# Side-chain replacements in a nanobody against a TetR-type protein

The target is a bacterial HTH tetR-type domain-containing protein: MAVTGKQEKTKYKLAESVKECMKTAPVDKITVKNIVESCGVTRQTFYRNFLDKYDLINWYFDKLVLQSFEQIGMGHTVGESLTRKFEFILNEKVFFTEAFRSDDRNSLKEHDFELILQFYTDLIAKKTSQPLGQELQFLLEMYCQGSVYMTVKWVLGGMKDTPREMSDKLVEAMPPKLAEVFGKLKLL

The starting binder is a nanobody (VHH): QVQLVETGGGLVQPGGSLRLSCTASGFSFYIYQMNWVRQAPGKGLEWLSGISSLVDVIYYADSVKGRFTISRDNAKNTLYLQMNSLQPDDTAVYFCARLDPREGSGSFDYWGQGTQVTVSS

Here is the predicted structure of the unmutated complex.
């Protein structure tokens, strides 16, 4: 999907504004008013683009994660894509730390899981021309949940492992049958 | 609340065309594979087509391949189905459905109310 234009520019402008607000306040205390005033747009413009501040945070998160995975299957592996993801998270430390510290009801962890699960489900189905079987679905769900949990733990723990170390650990943790599938698809 | 609302159904003559729309709200539309499913009178559900935006994948059932075209506009949270060369056996209620990635392929967690398409002379 290559939708580019004024609406995308506005969404990124709002994202830069919420990042600026996060430097001085926790997500709980940031209002839509704060966000729109920081970047000089109206509340109407905000709600034309997002349901609320958490929708904006989730959207920006998704853009960053999907950019990290855009070359998977075109010569890039899961490990390389994970390393790019963790490098990006490290470079956006304030955003990710404050986003993951927010109330669990903003559901960023669950949002991350849904995004990654959907992405890999579609990727495998495309490359095999078949839907996932129940056994592989179970393994993928478990792996994605565990990966998200460990990513959040790494962020909130101060990001002490390097991006490469995080990636290597997550690839090592892959269930054997899932790793076999990714290997056959040349994604490892 | 997740909502899917179909529009664009109606009465059309054999050989005619219709374009269905499905407007989504209450979730991050662009993440999910979206699908069209139909139910002819007295028949079970028949999956027709699906489209993802994350991996640029489009699927069609053999029964509609070449006649139907699925598309989406993520900026408008809208799914479309362009139906050409319609025949009487295309008469059905047409549903918009969201793929549930947690339940395996072919499982849909949210459905619209459906829109009636009737093909008759």

The site is mostly helical. On the target, Leu66, Leu115, Phe119 and Leu123 form a hydrophobic patch, accompanied by the acidic Glu110, Glu114 and Asp122 and the basic Lys126. The nanobody's CDR2 loop covers the patch, CDR1 reaches target Trp59, Asp62, Glu114 and Leu115, and CDR3 meets the stretch from Glu110 to Leu117.

Every structure and binding effect described here is a computational prediction, not a measurement. Each trial is compared with the parent, meaning the best design so far. Residues are numbered sequentially along each chain, without an antibody numbering scheme.

## 1. V57W

Q: What does V57W do in CDR2?

A: The modelled interface deteriorates. Val57 rests against target Lys126, whereas the tryptophan variant cannot be placed reliably. The large ring may be hard to accommodate, but there are no trustworthy new contacts to confirm that.

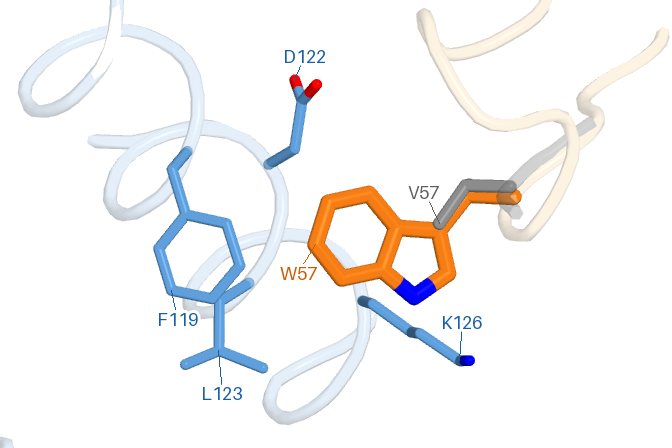
V57W laid onto the parent's pose, with the old side chain in gray, the new one in orange, and target Phe119, Asp122, Leu123 and Lys126 in blue. In every panel, a dashed line is a polar contact in that particular model; the text counts only contacts that most of the models share.

## 2. L54T

Q: How does L54T, also in CDR2, compare with the parent?

A: It makes the modelled interface deteriorate. Leu54 nestles among target Leu66, Leu115, Gln118 and Phe119. Threonine is shorter and partly polar, so it probably fills this greasy space less well, although the variant's pose is uncertain.

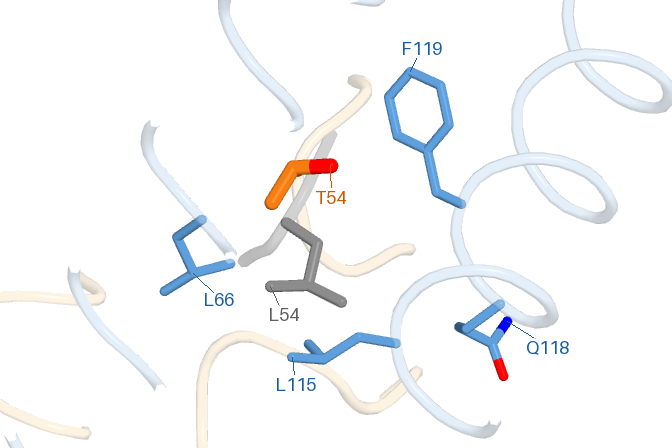
L54T beside target Leu66, Leu115, Gln118 and Phe119.

## 3. R102Y

Q: What happens when R102Y puts an aromatic ring in CDR3?

A: The modelled interface deteriorates. Arg102 forms salt bridges with target Glu110 and Glu114 while lying against Phe113. No dependable pose emerges with tyrosine, but a neutral side chain cannot make those salt bridges, which is a likely reason for the loss.

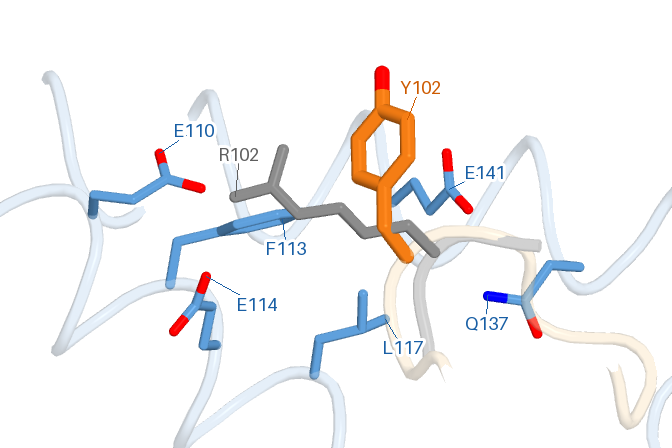
R102Y laid onto the parent's pose, near target residues including Glu110, Phe113 and Glu114.

## 4. L54Q

Q: What is the effect of glutamine in CDR2, through L54Q?

A: Here too the modelled interface deteriorates, and the starting design remains the parent. Glutamine has more reach than threonine, yet it offers a polar amide where Leu54 met the target's hydrophobic patch. That suggests polarity matters, though this variant's placement is too uncertain to show it.

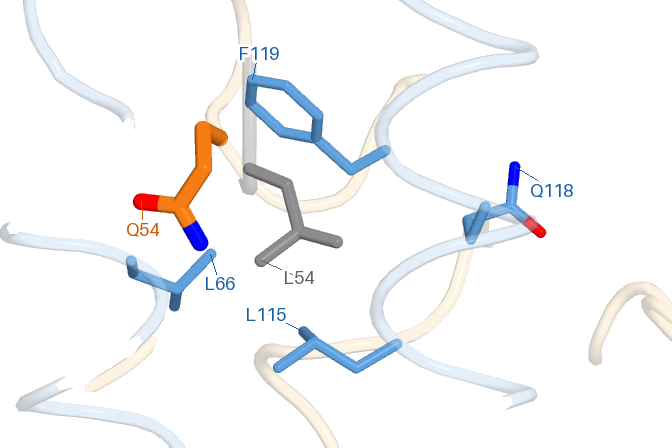
L54Q with target Leu66, Leu115, Gln118 and Phe119.

## 5. P101I

Q: What follows from the CDR3 replacement P101I?

A: The modelled interface improves greatly, and this variant becomes the parent. Pro101 touched target Leu117 and made a backbone hydrogen bond to Gln137. Ile101 keeps both contacts and also lies against target Glu114 and Gln118, while binder Ile31 gains contact with Gln118. The branched hydrocarbon probably covers the helix more fully, and removing proline's backbone constraint may also help.

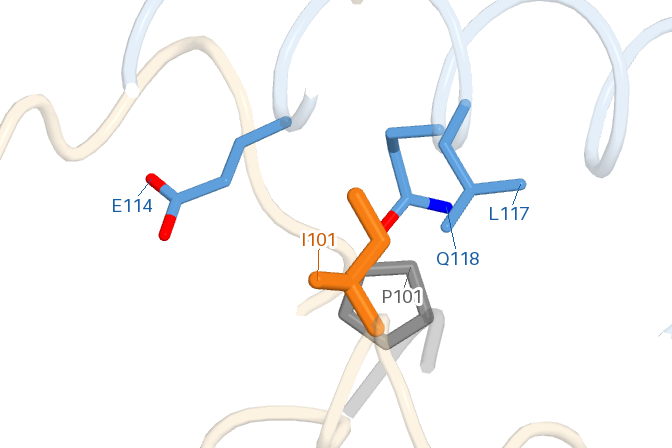
P101I next to target Glu114, Leu117 and Gln118.

## 6. Y32R

Q: How does the design respond to Y32R in CDR1?

A: The modelled interface improves by a wide margin, so Y32R joins P101I in the parent. Tyrosine's hydrogen bond to target Glu114 becomes a salt bridge, and neighbouring binder Gln33 gains a backbone hydrogen bond to target Gln118. A positive charge appears to suit this acidic stretch better than a neutral hydroxyl.

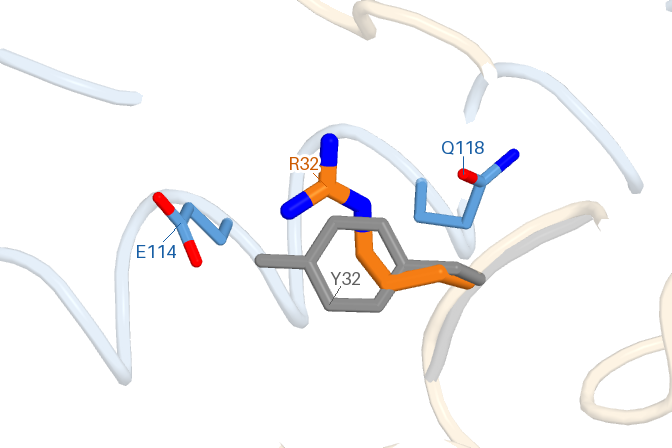
Y32R with target Glu114 and Gln118.

## 7. R102H

Q: What does R102H change in CDR3?

A: The modelled interface deteriorates sharply. His102 still touches target Phe113, but the salt bridges to Glu110 and Glu114 disappear. Histidine is shorter than arginine and mostly uncharged at neutral pH. Together with R102Y, this suggests that a ring cannot stand in for a long, positive side chain here.

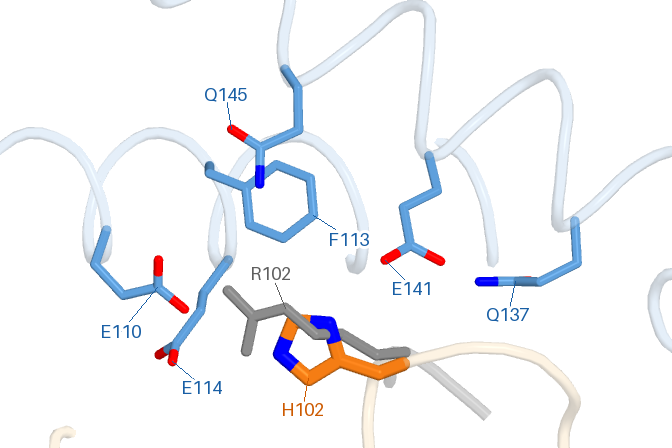
R102H among target residues including Glu110, Phe113 and Glu114.

## 8. L99P

Q: What happens with L99P, near the base of CDR3?

A: The modelled interface holds about level, and the parent keeps Leu99. Leucine only grazes target Gln118, and proline makes no consistent target contact. Elsewhere, binder Arg32 gains a hydrogen bond to target Gln118, while binder Arg102 loses its salt bridge to Glu114. These shifts may offset each other.

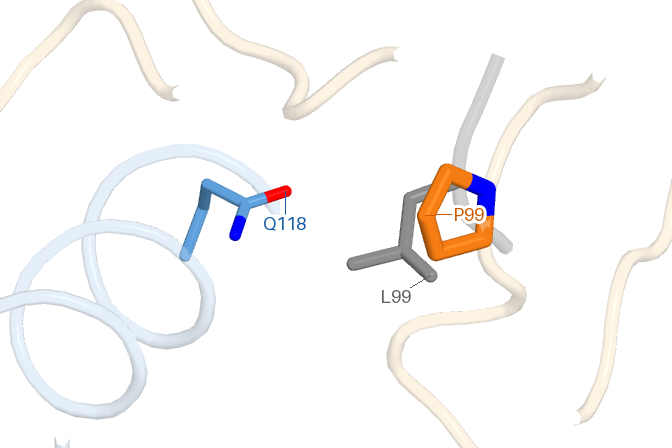
L99P and target Gln118.

## 9. G104A

Q: What does the added methyl group of G104A do in CDR3?

A: The modelled interface deteriorates. Gly104 scarcely reaches target Gln137, whereas alanine settles against Gln134, so the contacts do not explain the decline. The loop may depend on a backbone shape that glycine adopts more easily.

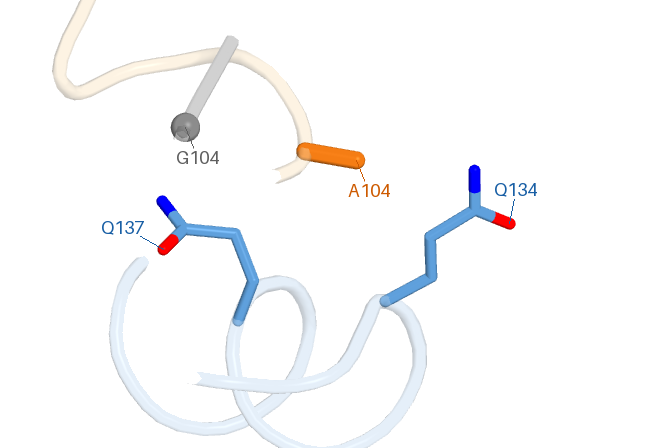
G104A near target Gln134 and Gln137.

## 10. S28D

Q: How does S28D, an acidic replacement in CDR1, fare?

A: With it, the modelled interface deteriorates. Ser28 only brushes target His111, while aspartate presses against that residue and hydrogen-bonds to it. However, the new negative charge sits close to target Asp55, and binder Tyr30 loses contact with target Trp59. Repulsion and lost packing plausibly outweigh the added bond.

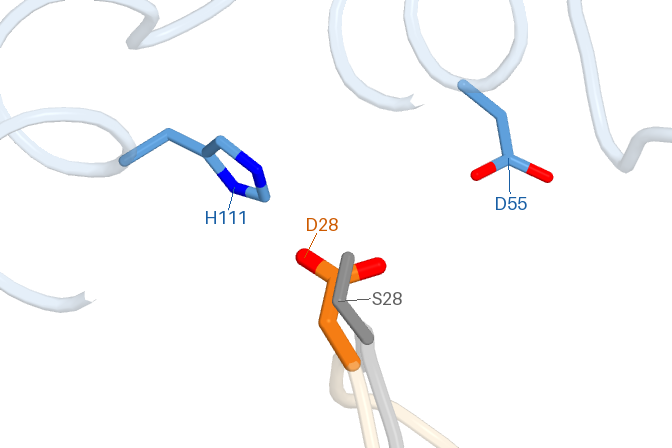
S28D with target Asp55 and His111.

## 11. S105F

Q: What comes of S105F in CDR3?

A: The modelled interface improves, and the parent now carries Y32R/P101I/S105F. Ser105 made only glancing contact with Pro131 in a target loop, but phenylalanine packs against it. Aromatic faces often pair well with proline rings, which probably accounts for the gain.

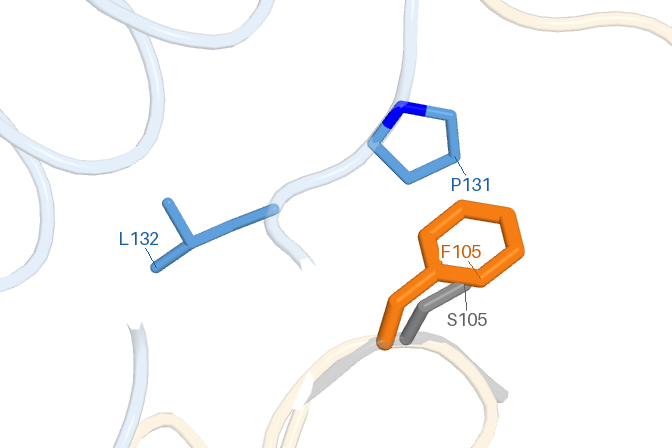
S105F beside target Pro131 and Leu132.

## 12. L54D

Q: What happens when L54D brings a charge into CDR2?

A: The modelled interface deteriorates severely. Leucine's contacts with the hydrophobic patch vanish, and aspartate finds no lasting partner. Binder Ile31 loses target His111 and Gln118, and binder Ser52 trades its hydrogen bond to target Asp122 for simple packing. A new salt bridge from binder Asp56 to target Lys126 does not compensate. As with threonine and glutamine, the likely problem is a polar group facing a nonpolar surface.

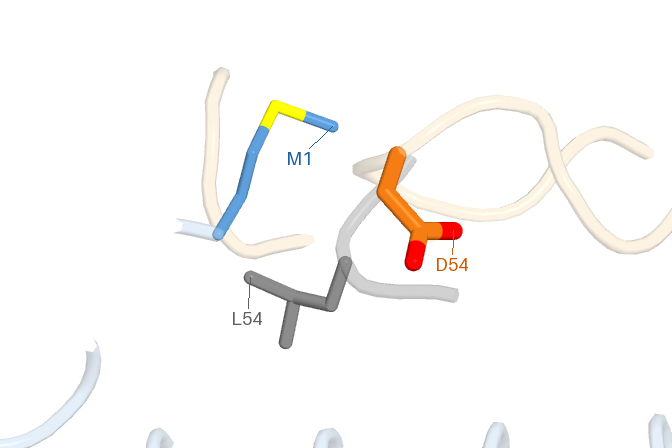
L54D with the parent laid onto the new pose and target Met1 drawn.

## 13. I101P

Q: What does restoring proline with I101P do in the current parent?

A: The modelled interface deteriorates, so Ile101 stays. Proline retains the contact with target Leu117 and the backbone bond to Gln137 but gives up Gln118. Among other shifts, binder Gln33 loses its backbone bond to Gln118, and binder Ile31 loses target His111. This agrees with trial 5, suggesting that isoleucine also helps seat CDR1.

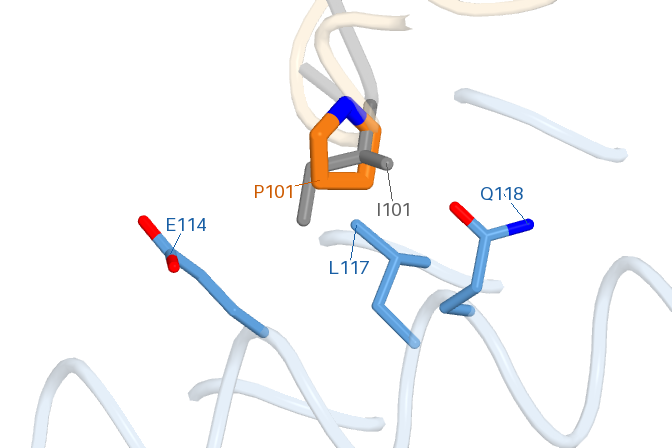
I101P next to target Glu114, Leu117 and Gln118.

## 14. G104Y

Q: How does G104Y in CDR3 affect the design?

A: It causes the modelled interface to deteriorate. Despite its size, tyrosine only skims target Gln134 and Gln137, as glycine does in this parent. Binder Glu103 loses its backbone hydrogen bond to Gln134, and binder Ile31 loses target His111. Since both alanine and tyrosine are disfavored, glycine's backbone freedom is a plausible explanation.

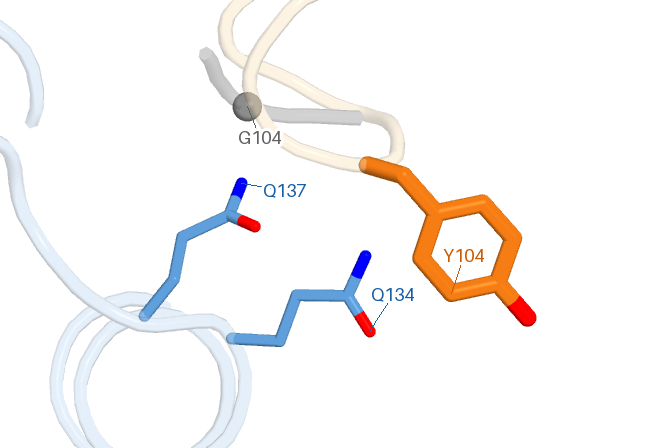
G104Y with the parent laid onto the new pose, near target Gln134 and Gln137.

## 15. E103A

Q: What results when E103A removes a charge from CDR3?

A: The modelled interface is essentially unchanged, and the parent is retained. Glu103 makes a backbone hydrogen bond with target Gln134, which alanine only brushes. The acidic side chain has no salt bridge to the target and seems to contribute little.

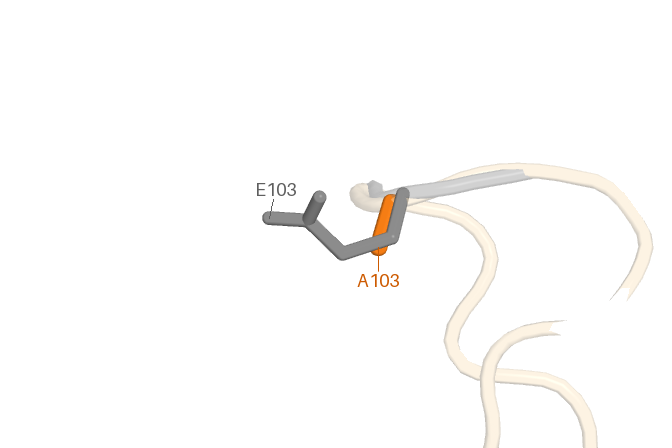
E103A, with no target residue close enough to be drawn.

## The resulting design

The best design overall carries Y32R/P101I/S105F: QVQLVETGGGLVQPGGSLRLSCTASGFSFYIRQMNWVRQAPGKGLEWLSGISSLVDVIYYADSVKGRFTISRDNAKNTLYLQMNSLQPDDTAVYFCARLDIREGFGSFDYWGQGTQVTVSS

Its modelled interface is greatly improved over the start and is predicted with confidence.

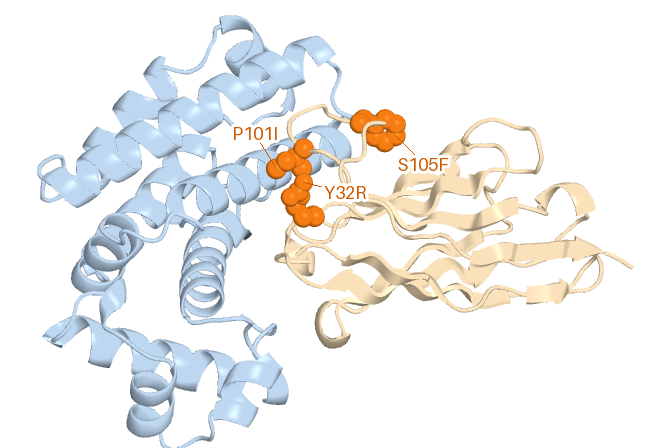
The whole final complex, with the target in pale blue, the binder in pale orange and the Y32R/P101I/S105F side chains as orange spheres.

## What this target wants from a binder

The predictions favor hydrophobic packing alongside positive charge. Leucine at binder position 54 suits the patch around target Leu66, Leu115 and Phe119, isoleucine at 101 covers target Leu117 and Gln118, and phenylalanine at 105 meets target Pro131. Arginines at 32 and 102 both pair with target Glu114, and Arg102 also reaches Glu110. Binder Tyr30, Ile31, Ser52 and Val55 supply further contacts, though no replacement tests them.

The models disfavor polar or acidic residues at binder position 54, neutral rings at 102, tryptophan's bulk at 57, and a negative charge at 28 near target Asp55. They prefer glycine at 104 and are indifferent to the replacements tried at 99 and 103. An added contact is not enough by itself: predicted binding appears to benefit when it also suits the nearby charges and the loop's shape.